The target is an outer membrane protein beta-barrel domain-containing protein from bacteria.

Target sequence: MMTRAPLALALLALLASADPAGAQAKPRPRPAPQSRSIQIGGYAMFGQFNFAAIDTFDAVLGRTSGPIFGGGATVGLPFGGLFVDIGAWRFKQDGERVIVVNNEVFPLGIPLTVTIIPVEYTAGWKFLRGRSRLVPYVGAGMTSFGYKETSTFAGAGEDVEDRFNGYHVMGGIEFKVMRWLGVGGEFAWTTIPDSIGTGGVSETFNETDLGGTSFRARITIGR

Starting nanobody, with both chains numbered sequentially: QVQLQESGGGLVQPGGSLRLSCAASGLTLSDYYASWYRQAPGKERELVATTNMSGSNTQYADSVKGRFTISRDNAKNTVSLQMNSLKPEDTAVYYCNLPERLGIGGPEYWGQGTQVTVSS

Predicted starting complex, target first:
């Protein structure tokens, strides 16, 4: 019986096991252990976020996905490939308020802007850290979604702002262009359970999770 | 239990006026936007007028601008629609609707409707 996790680990292990071929006059110096130093980097990222609540956001925004931009800091700890990361990103799209009756969407004529700013707290493992220019990694952690609805129709104090908590898992690959510069891509799956679905559009569509999936490109500076 | 009770509908001659009222119970009206919709036989339900929670902003369908006025009295928990210069094409069932602030997940409350008939 095979799960997705064994396949991902097998691919990462294959990448990690690549050695230069060749005979040598003496043993190659072993790279410094990854756990001997703290590595600190800052990054910018951009990508796309795809809602799990497809019908809700299609009704309100006319789209189920959109571009994201953000950044954060990553710290490689002196314990092998262990790292911690804090990042934030922004999704912002315009739409309008709607009401759903018998699976038909009725506009309210009220413009609305949805802004989502997640803060992600990640711990994970970098494979081949300090041993290869290609650094695959996996991570998981906590996500805090700042959710905001604004409208030019709203009066003072009428905008909506709330915060929902959940979890994420991620995996990616970083290529070290230089010792101080890396570029990479990552995929994240985020769940914000029971954050919506208690009324209105999201209840009508029986959608309860404000999370989704994202693909992100990163540019990281630092050691 | 939330209830919306519309009143004020009826039969009126062209050029006449009616005032619709929507009384809300089981909720605090000032926490909600308020709207009036209408539906003529064989047609889709359409937005007539909307106001924000305080009543400071209003929006109207083009077909009723200058003739209809939405207002709210949050102290009495009521929303009203003053309809002047009525035309036969205004004949419809009129519905009160209270959307909450949260656009993706707020509750939707509808009244049962009140008939407005403008005789030709």

Every structure and effect on binding described here is computed, not measured.

Which is predicted to bind more strongly, the starting nanobody or its Ser35Thr + Thr51Val + Gly106Met mutant? The binder's Ser35 has no steady target contact, Thr51 grazes target Phe153, and Gly106 hydrogen-bonds to target Gly200, backbone to backbone.

The starting design comes out ahead. Met106 only brushes target Gly199 and Gly200, and the lost backbone bond is the likeliest cause.

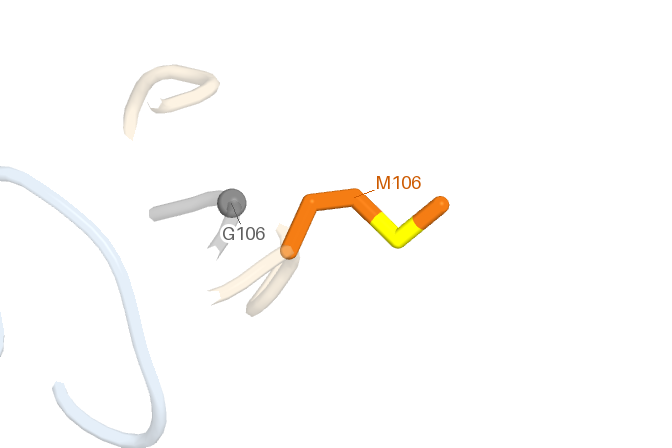
Gly106Met, with the old residue gray and the new one orange; target residues, blue in close-ups, are too distant to appear here. Here and below, any dashes link polar atoms that lie close in one sampled model; some don't hold up in repeat predictions, and the text doesn't count them.

Does Thr58His, at a CDR2 position that only skims target Phe153, leave affinity intact?

Yes, predicted affinity is about the same. Histidine sits just as lightly against that ring, and the edit is not kept.

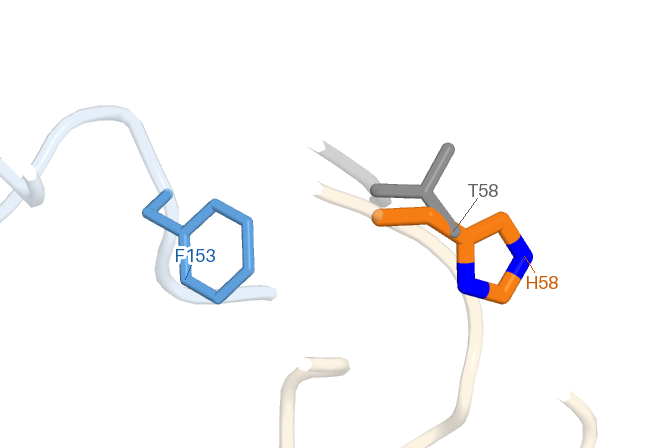
Thr58His beside target Phe153.

Is Ser54Arg + Asn57Leu + Gly106Lys affinity-enhancing, affinity-reducing or neutral? Ser54 bonds through its backbone to target Glu158, Asn57 rests on target Phe153 and bonds to its backbone, and Gly106 bonds to target Gly200.

It is predicted to be strongly affinity-reducing. The mutant cannot be placed reliably on the target, so contacts cannot show which edit is responsible.

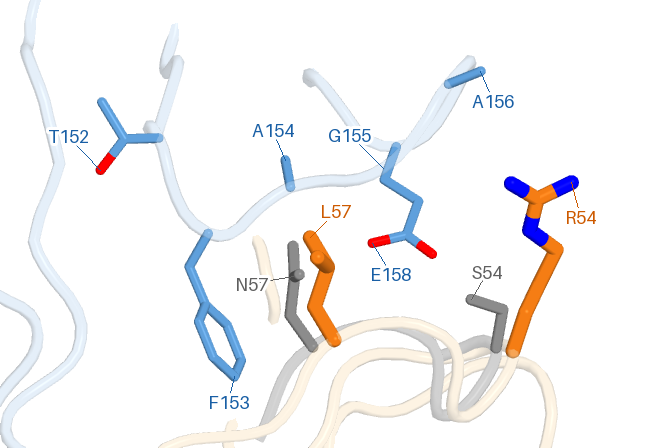
Asn57Leu and Ser54Arg near target Phe153, Ala154 and Glu158.

Would Asn52Tyr + Gly106Arg be a step backward? Asn52 lies against target Phe153 and Glu158 and bonds to the former's backbone, while Gly106 pairs with target Gly200.

Yes, modelled binding is far worse, and no dependable arrangement emerges. Larger side chains may not fit where the binder closely approaches the target's backbone.

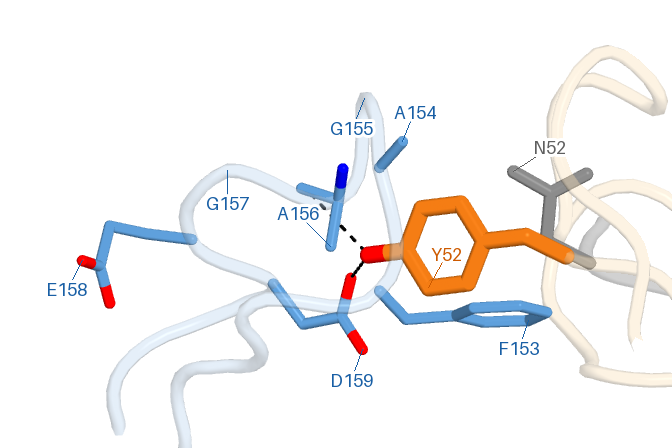
Asn52Tyr beside the target loop from Phe153 to Asp159.

Gain, loss or no change from Asn52Tyr + Pro99His? Asn52 holds the target's Phe153 loop, and Pro99 in CDR3 lightly touches target Arg97 and Ile99.

A predicted loss, again with an uncertain binding geometry. Tyr52 is shared with the previous mutant, which makes it a suspect, though neither isolates it.

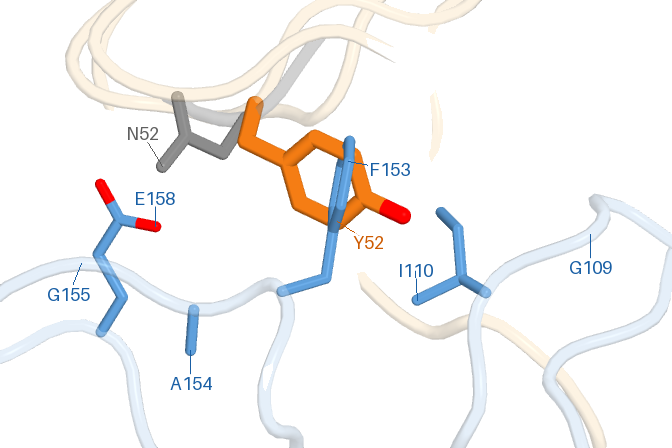
Asn52Tyr, laid onto the earlier design's pose, near target Ile110, Phe153 and Glu158.

How does Ser54Asn + Asn57Leu + Pro99Glu rank against the starting design, still the best so far? Ser54 and Asn57 hydrogen-bond to target Glu158 and Phe153 respectively, and Pro99 grazes target Arg97 and Ile99.

The starting design is expected to bind more strongly. Leu57 still leans on target Phe153, but both hydrogen bonds vanish, and Glu99 only skims target Gly200 and Val201. The binder's Tyr33 shifts from target Phe153 to Glu158, and Asn52 also lets go of Phe153. A looser grip on that residue plausibly explains the loss.

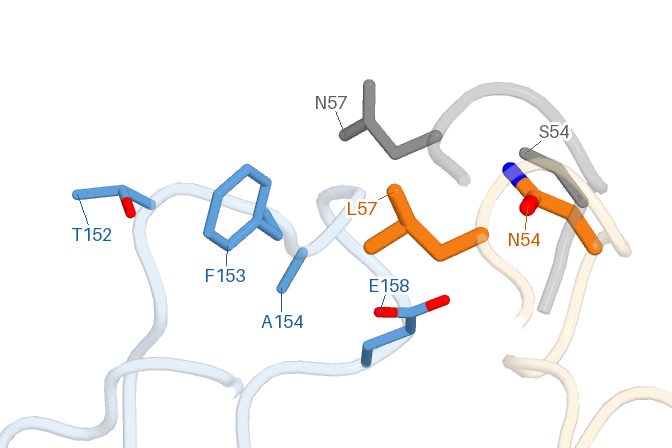
Asn57Leu and Ser54Asn near target Phe153 and Glu158.

Does affinity survive Asn52Pro + Gly103Phe? Asn52 bonds to the backbone of target Phe153, and the Gly103 backbone bonds to target Glu149.

No, predicted affinity drops sharply, and the complex has no trustworthy model. Proline cannot donate asparagine's hydrogen bonds, and phenylalanine may crowd CDR3 against the target's strand; either could be responsible.

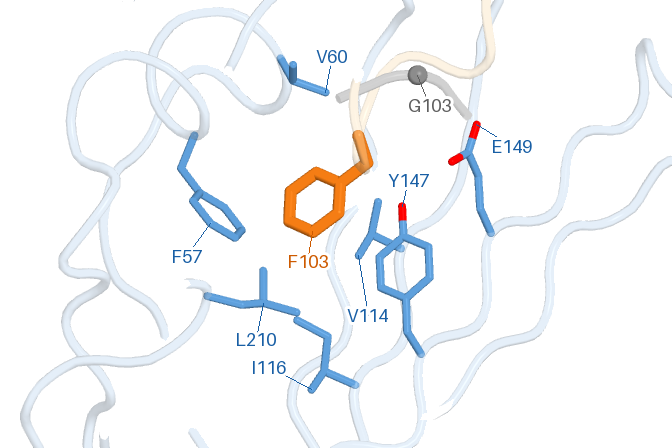
Gly103Phe among target Phe57, Val60, Tyr147 and Glu149.

Does Thr50Met + Gly105Asp count as affinity-enhancing, affinity-reducing or neutral? Thr50 sits against target Ile110 and Phe153, while Gly105 hardly reaches target Gly199, Gly200 and Ser202.

It is affinity-enhancing in the prediction and becomes the best design so far. Met50 extends to target Leu108 as well. Asp105 rests on target Ile196 and hydrogen-bonds to the backbone of Gly197, Thr198 and Gly199 and the side chains of Thr198 and Ser202. A loop offering amides and hydroxyls suits a carboxylate, and a greasy patch suits methionine, so both edits may contribute.

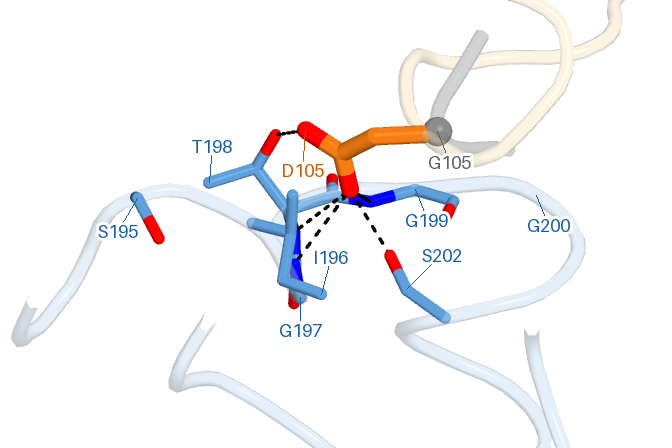
Gly105Asp beside target Ser195 through Gly200, and Ser202.

Would Glu100Gly set this new design back? Glu100 hydrogen-bonds to target Arg97 through its backbone.

No, it is a large step forward in predicted binding, and it is kept. Gly100 retains that bond, and the binder's Gly106 gains a backbone bond to target Gly199, although Asn52 loses a bond to target Glu158. The glutamate side chain seems dispensable, and glycine's flexibility may let CDR3 settle more comfortably.

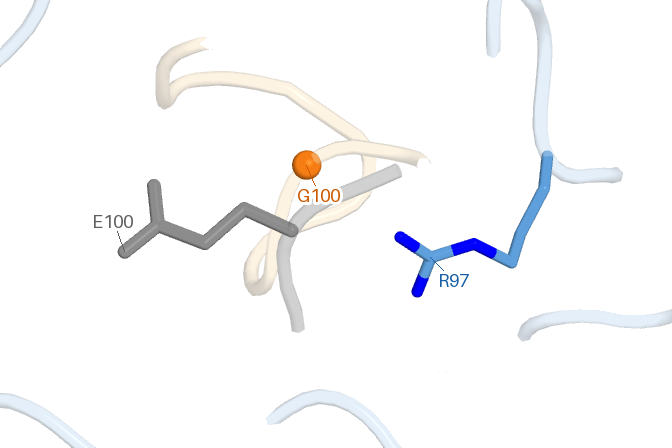
Glu100Gly beside target Arg97.

Is there a gain, a loss or no change from Asn57Ser + Leu102Met + Gly106Pro? Asn57 holds target Phe153, Leu102 lies against target Tyr147, Glu149 and Val160, and Gly106 bonds to target Gly199 and Gly200.

The computed result is a loss. Ser57 preserves the old contacts, and Met102 trades target Glu149 for Phe164. Pro106, lacking an amide hydrogen, keeps the bond to target Gly200 but not Gly199, and the binder's Glu108 leaves target Ile99 and Val100. These losses apparently outweigh new contacts from the binder's Tyr37, Arg45 and Gln59.

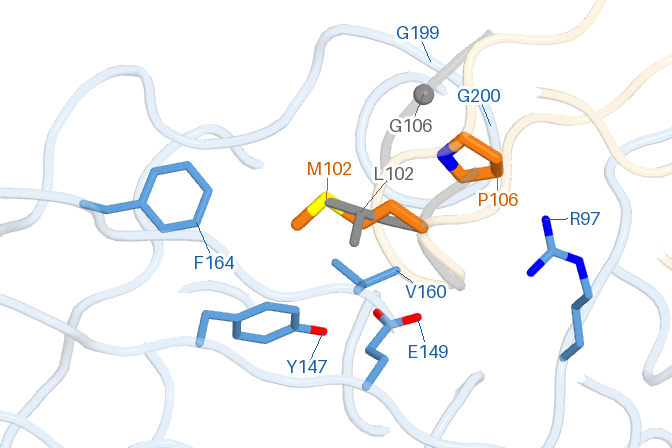
Leu102Met and Gly106Pro with target Tyr147, Val160, Phe164, Gly199 and Gly200.

Which should bind more strongly, Leu29Phe + Pro99Gln + Leu102His or the best design so far? Leu29 has no lasting target contact, Pro99 grazes target Arg97 and Ile99, and Leu102 meets target Tyr147, Glu149 and Val160.

The mutant is predicted to be stronger, and all three edits carry forward. Gln99 hydrogen-bonds to target Arg97 and the Val98 backbone, while His102 rests on target Val160 and bonds to Asp162. Phe29 makes no steady contact. The binder's framework residues Tyr37 and Arg45 gain hydrophobic partners, though Gly106 loses its bond to target Gly199. The new polar pairings probably help, but no edit is tested alone.

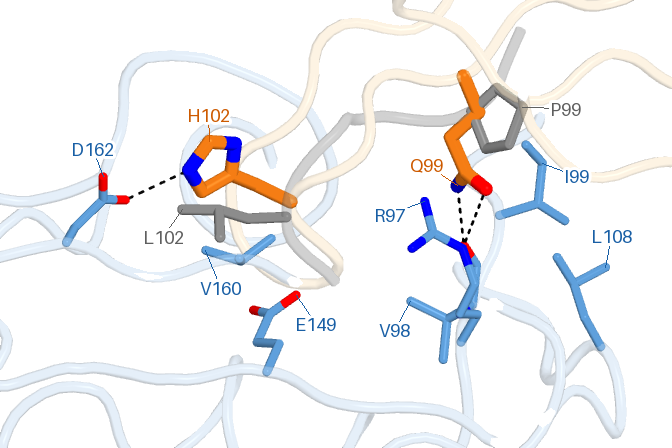
Leu102His and Pro99Gln with target Arg97, Val98, Val160 and Asp162.

Does Thr58Trp + Gln99Trp preserve affinity? Thr58 skims target Phe153, and Gln99 bonds to target Arg97 and Val98.

No, modelled affinity falls steeply. Trp58 remains peripheral, while Trp99 presses on target Arg97, Ile99 and Leu108 without glutamine's hydrogen bonds. The binder's Tyr33 and Tyr37 lose their contacts with those same residues, suggesting that the bulky ring displaces them.

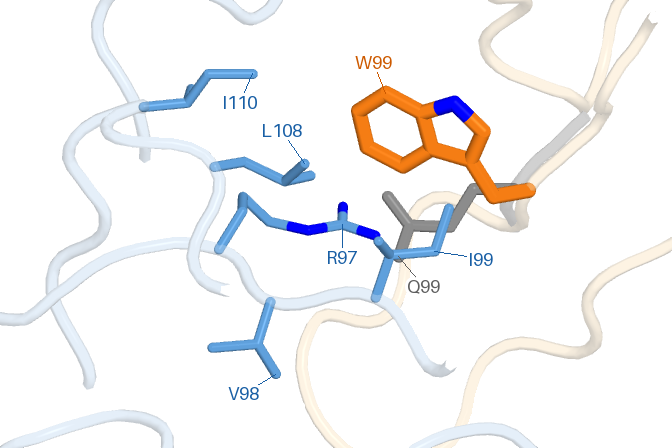
Gln99Trp near target Arg97, Val98, Ile99 and Leu108.

Is the reversion Met50Thr affinity-enhancing, affinity-reducing or neutral? Met50 now lies against target Ile110 and Phe153.

It is computed to be affinity-reducing, so methionine stays. Thr50 touches the same residues, but the longer, nonpolar methionine may cover them better. This single edit shows that Met50 contributes in its own right in this design.

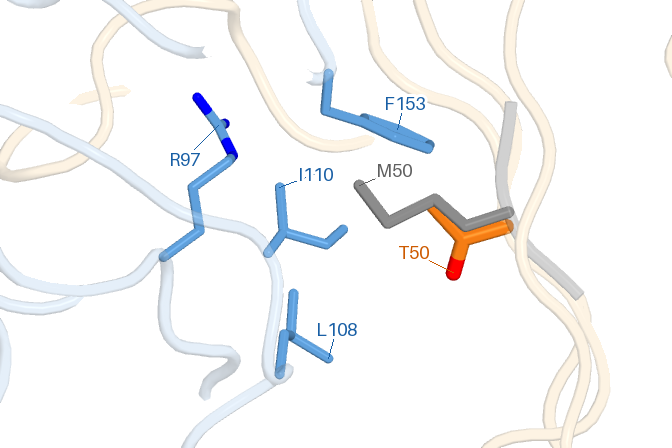
Met50Thr near target Leu108, Ile110 and Phe153.

Would Met53Tyr be a step backward? Met53 rests against target Glu158 and bonds to it through its backbone.

Yes, predicted binding worsens. Tyr53 keeps both interactions, but the binder's Asn52 and Ser54 each lose a hydrogen bond to target Glu158, and Arg101 loses one to target Gly157. The ring may unsettle this network by more than a new bond from binder Trp110 to target Val100 repays.

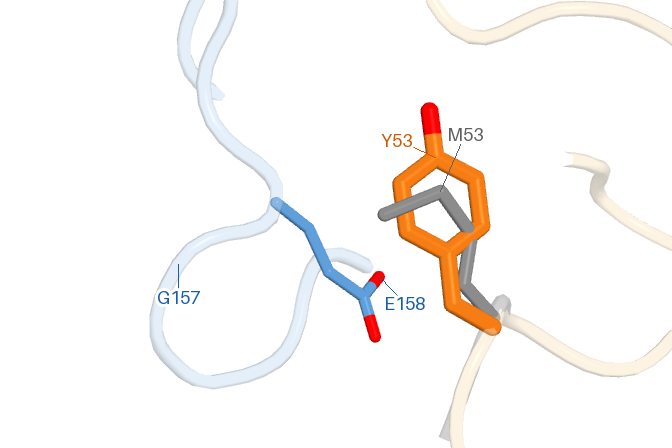
Met53Tyr beside target Gly157 and Glu158.

Which design is best overall?

It carries Leu29Phe + Thr50Met + Pro99Gln + Glu100Gly + Leu102His + Gly105Asp. It is predicted to bind far better than the start, with a confidently modelled interface.

Final sequence: QVQLQESGGGLVQPGGSLRLSCAASGLTFSDYYASWYRQAPGKERELVAMTNMSGSNTQYADSVKGRFTISRDNAKNTVSLQMNSLKPEDTAVYYCNLQGRHGIDGPEYWGQGTQVTVSS

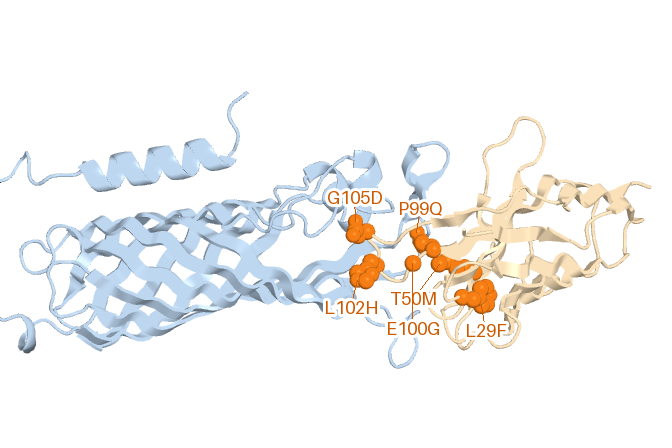
The final complex, with the target pale blue, the binder pale orange and side chains that differ from the start as orange spheres.

What does this target want from a binder?

The predictions favor a CDR3 that combines a hydrophobic anchor, polar partners and glycines. The unedited Ile104 sits among target Thr56, Phe57, Val60, Tyr147 and Ile196. Around it, Asp105 engages the target's Gly197 to Gly199 loop, Gln99 bonds to target Arg97 and Val98, and His102 meets target Asp162, although each arrives alongside other edits. Glycine at 100 gives the clearest individual gain, and glycines at 103 and 106 supply backbone bonds.

In CDR2, they favor a long nonpolar side chain at 50 against target Ile110 and Phe153, and small hydrogen-bonding residues at 52, 54 and 57 along the target's Phe153 to Glu158 loop. The binder's Tyr37, Arg45, Glu108 and Trp110 extend the interface over target Ile99 to Val101.

They disfavor threonine at 50 and tyrosine at 53. On the weaker evidence of combined edits, they also argue against tryptophan at 99 and against bulky residues or proline in place of Asn52, Gly103 or Gly106.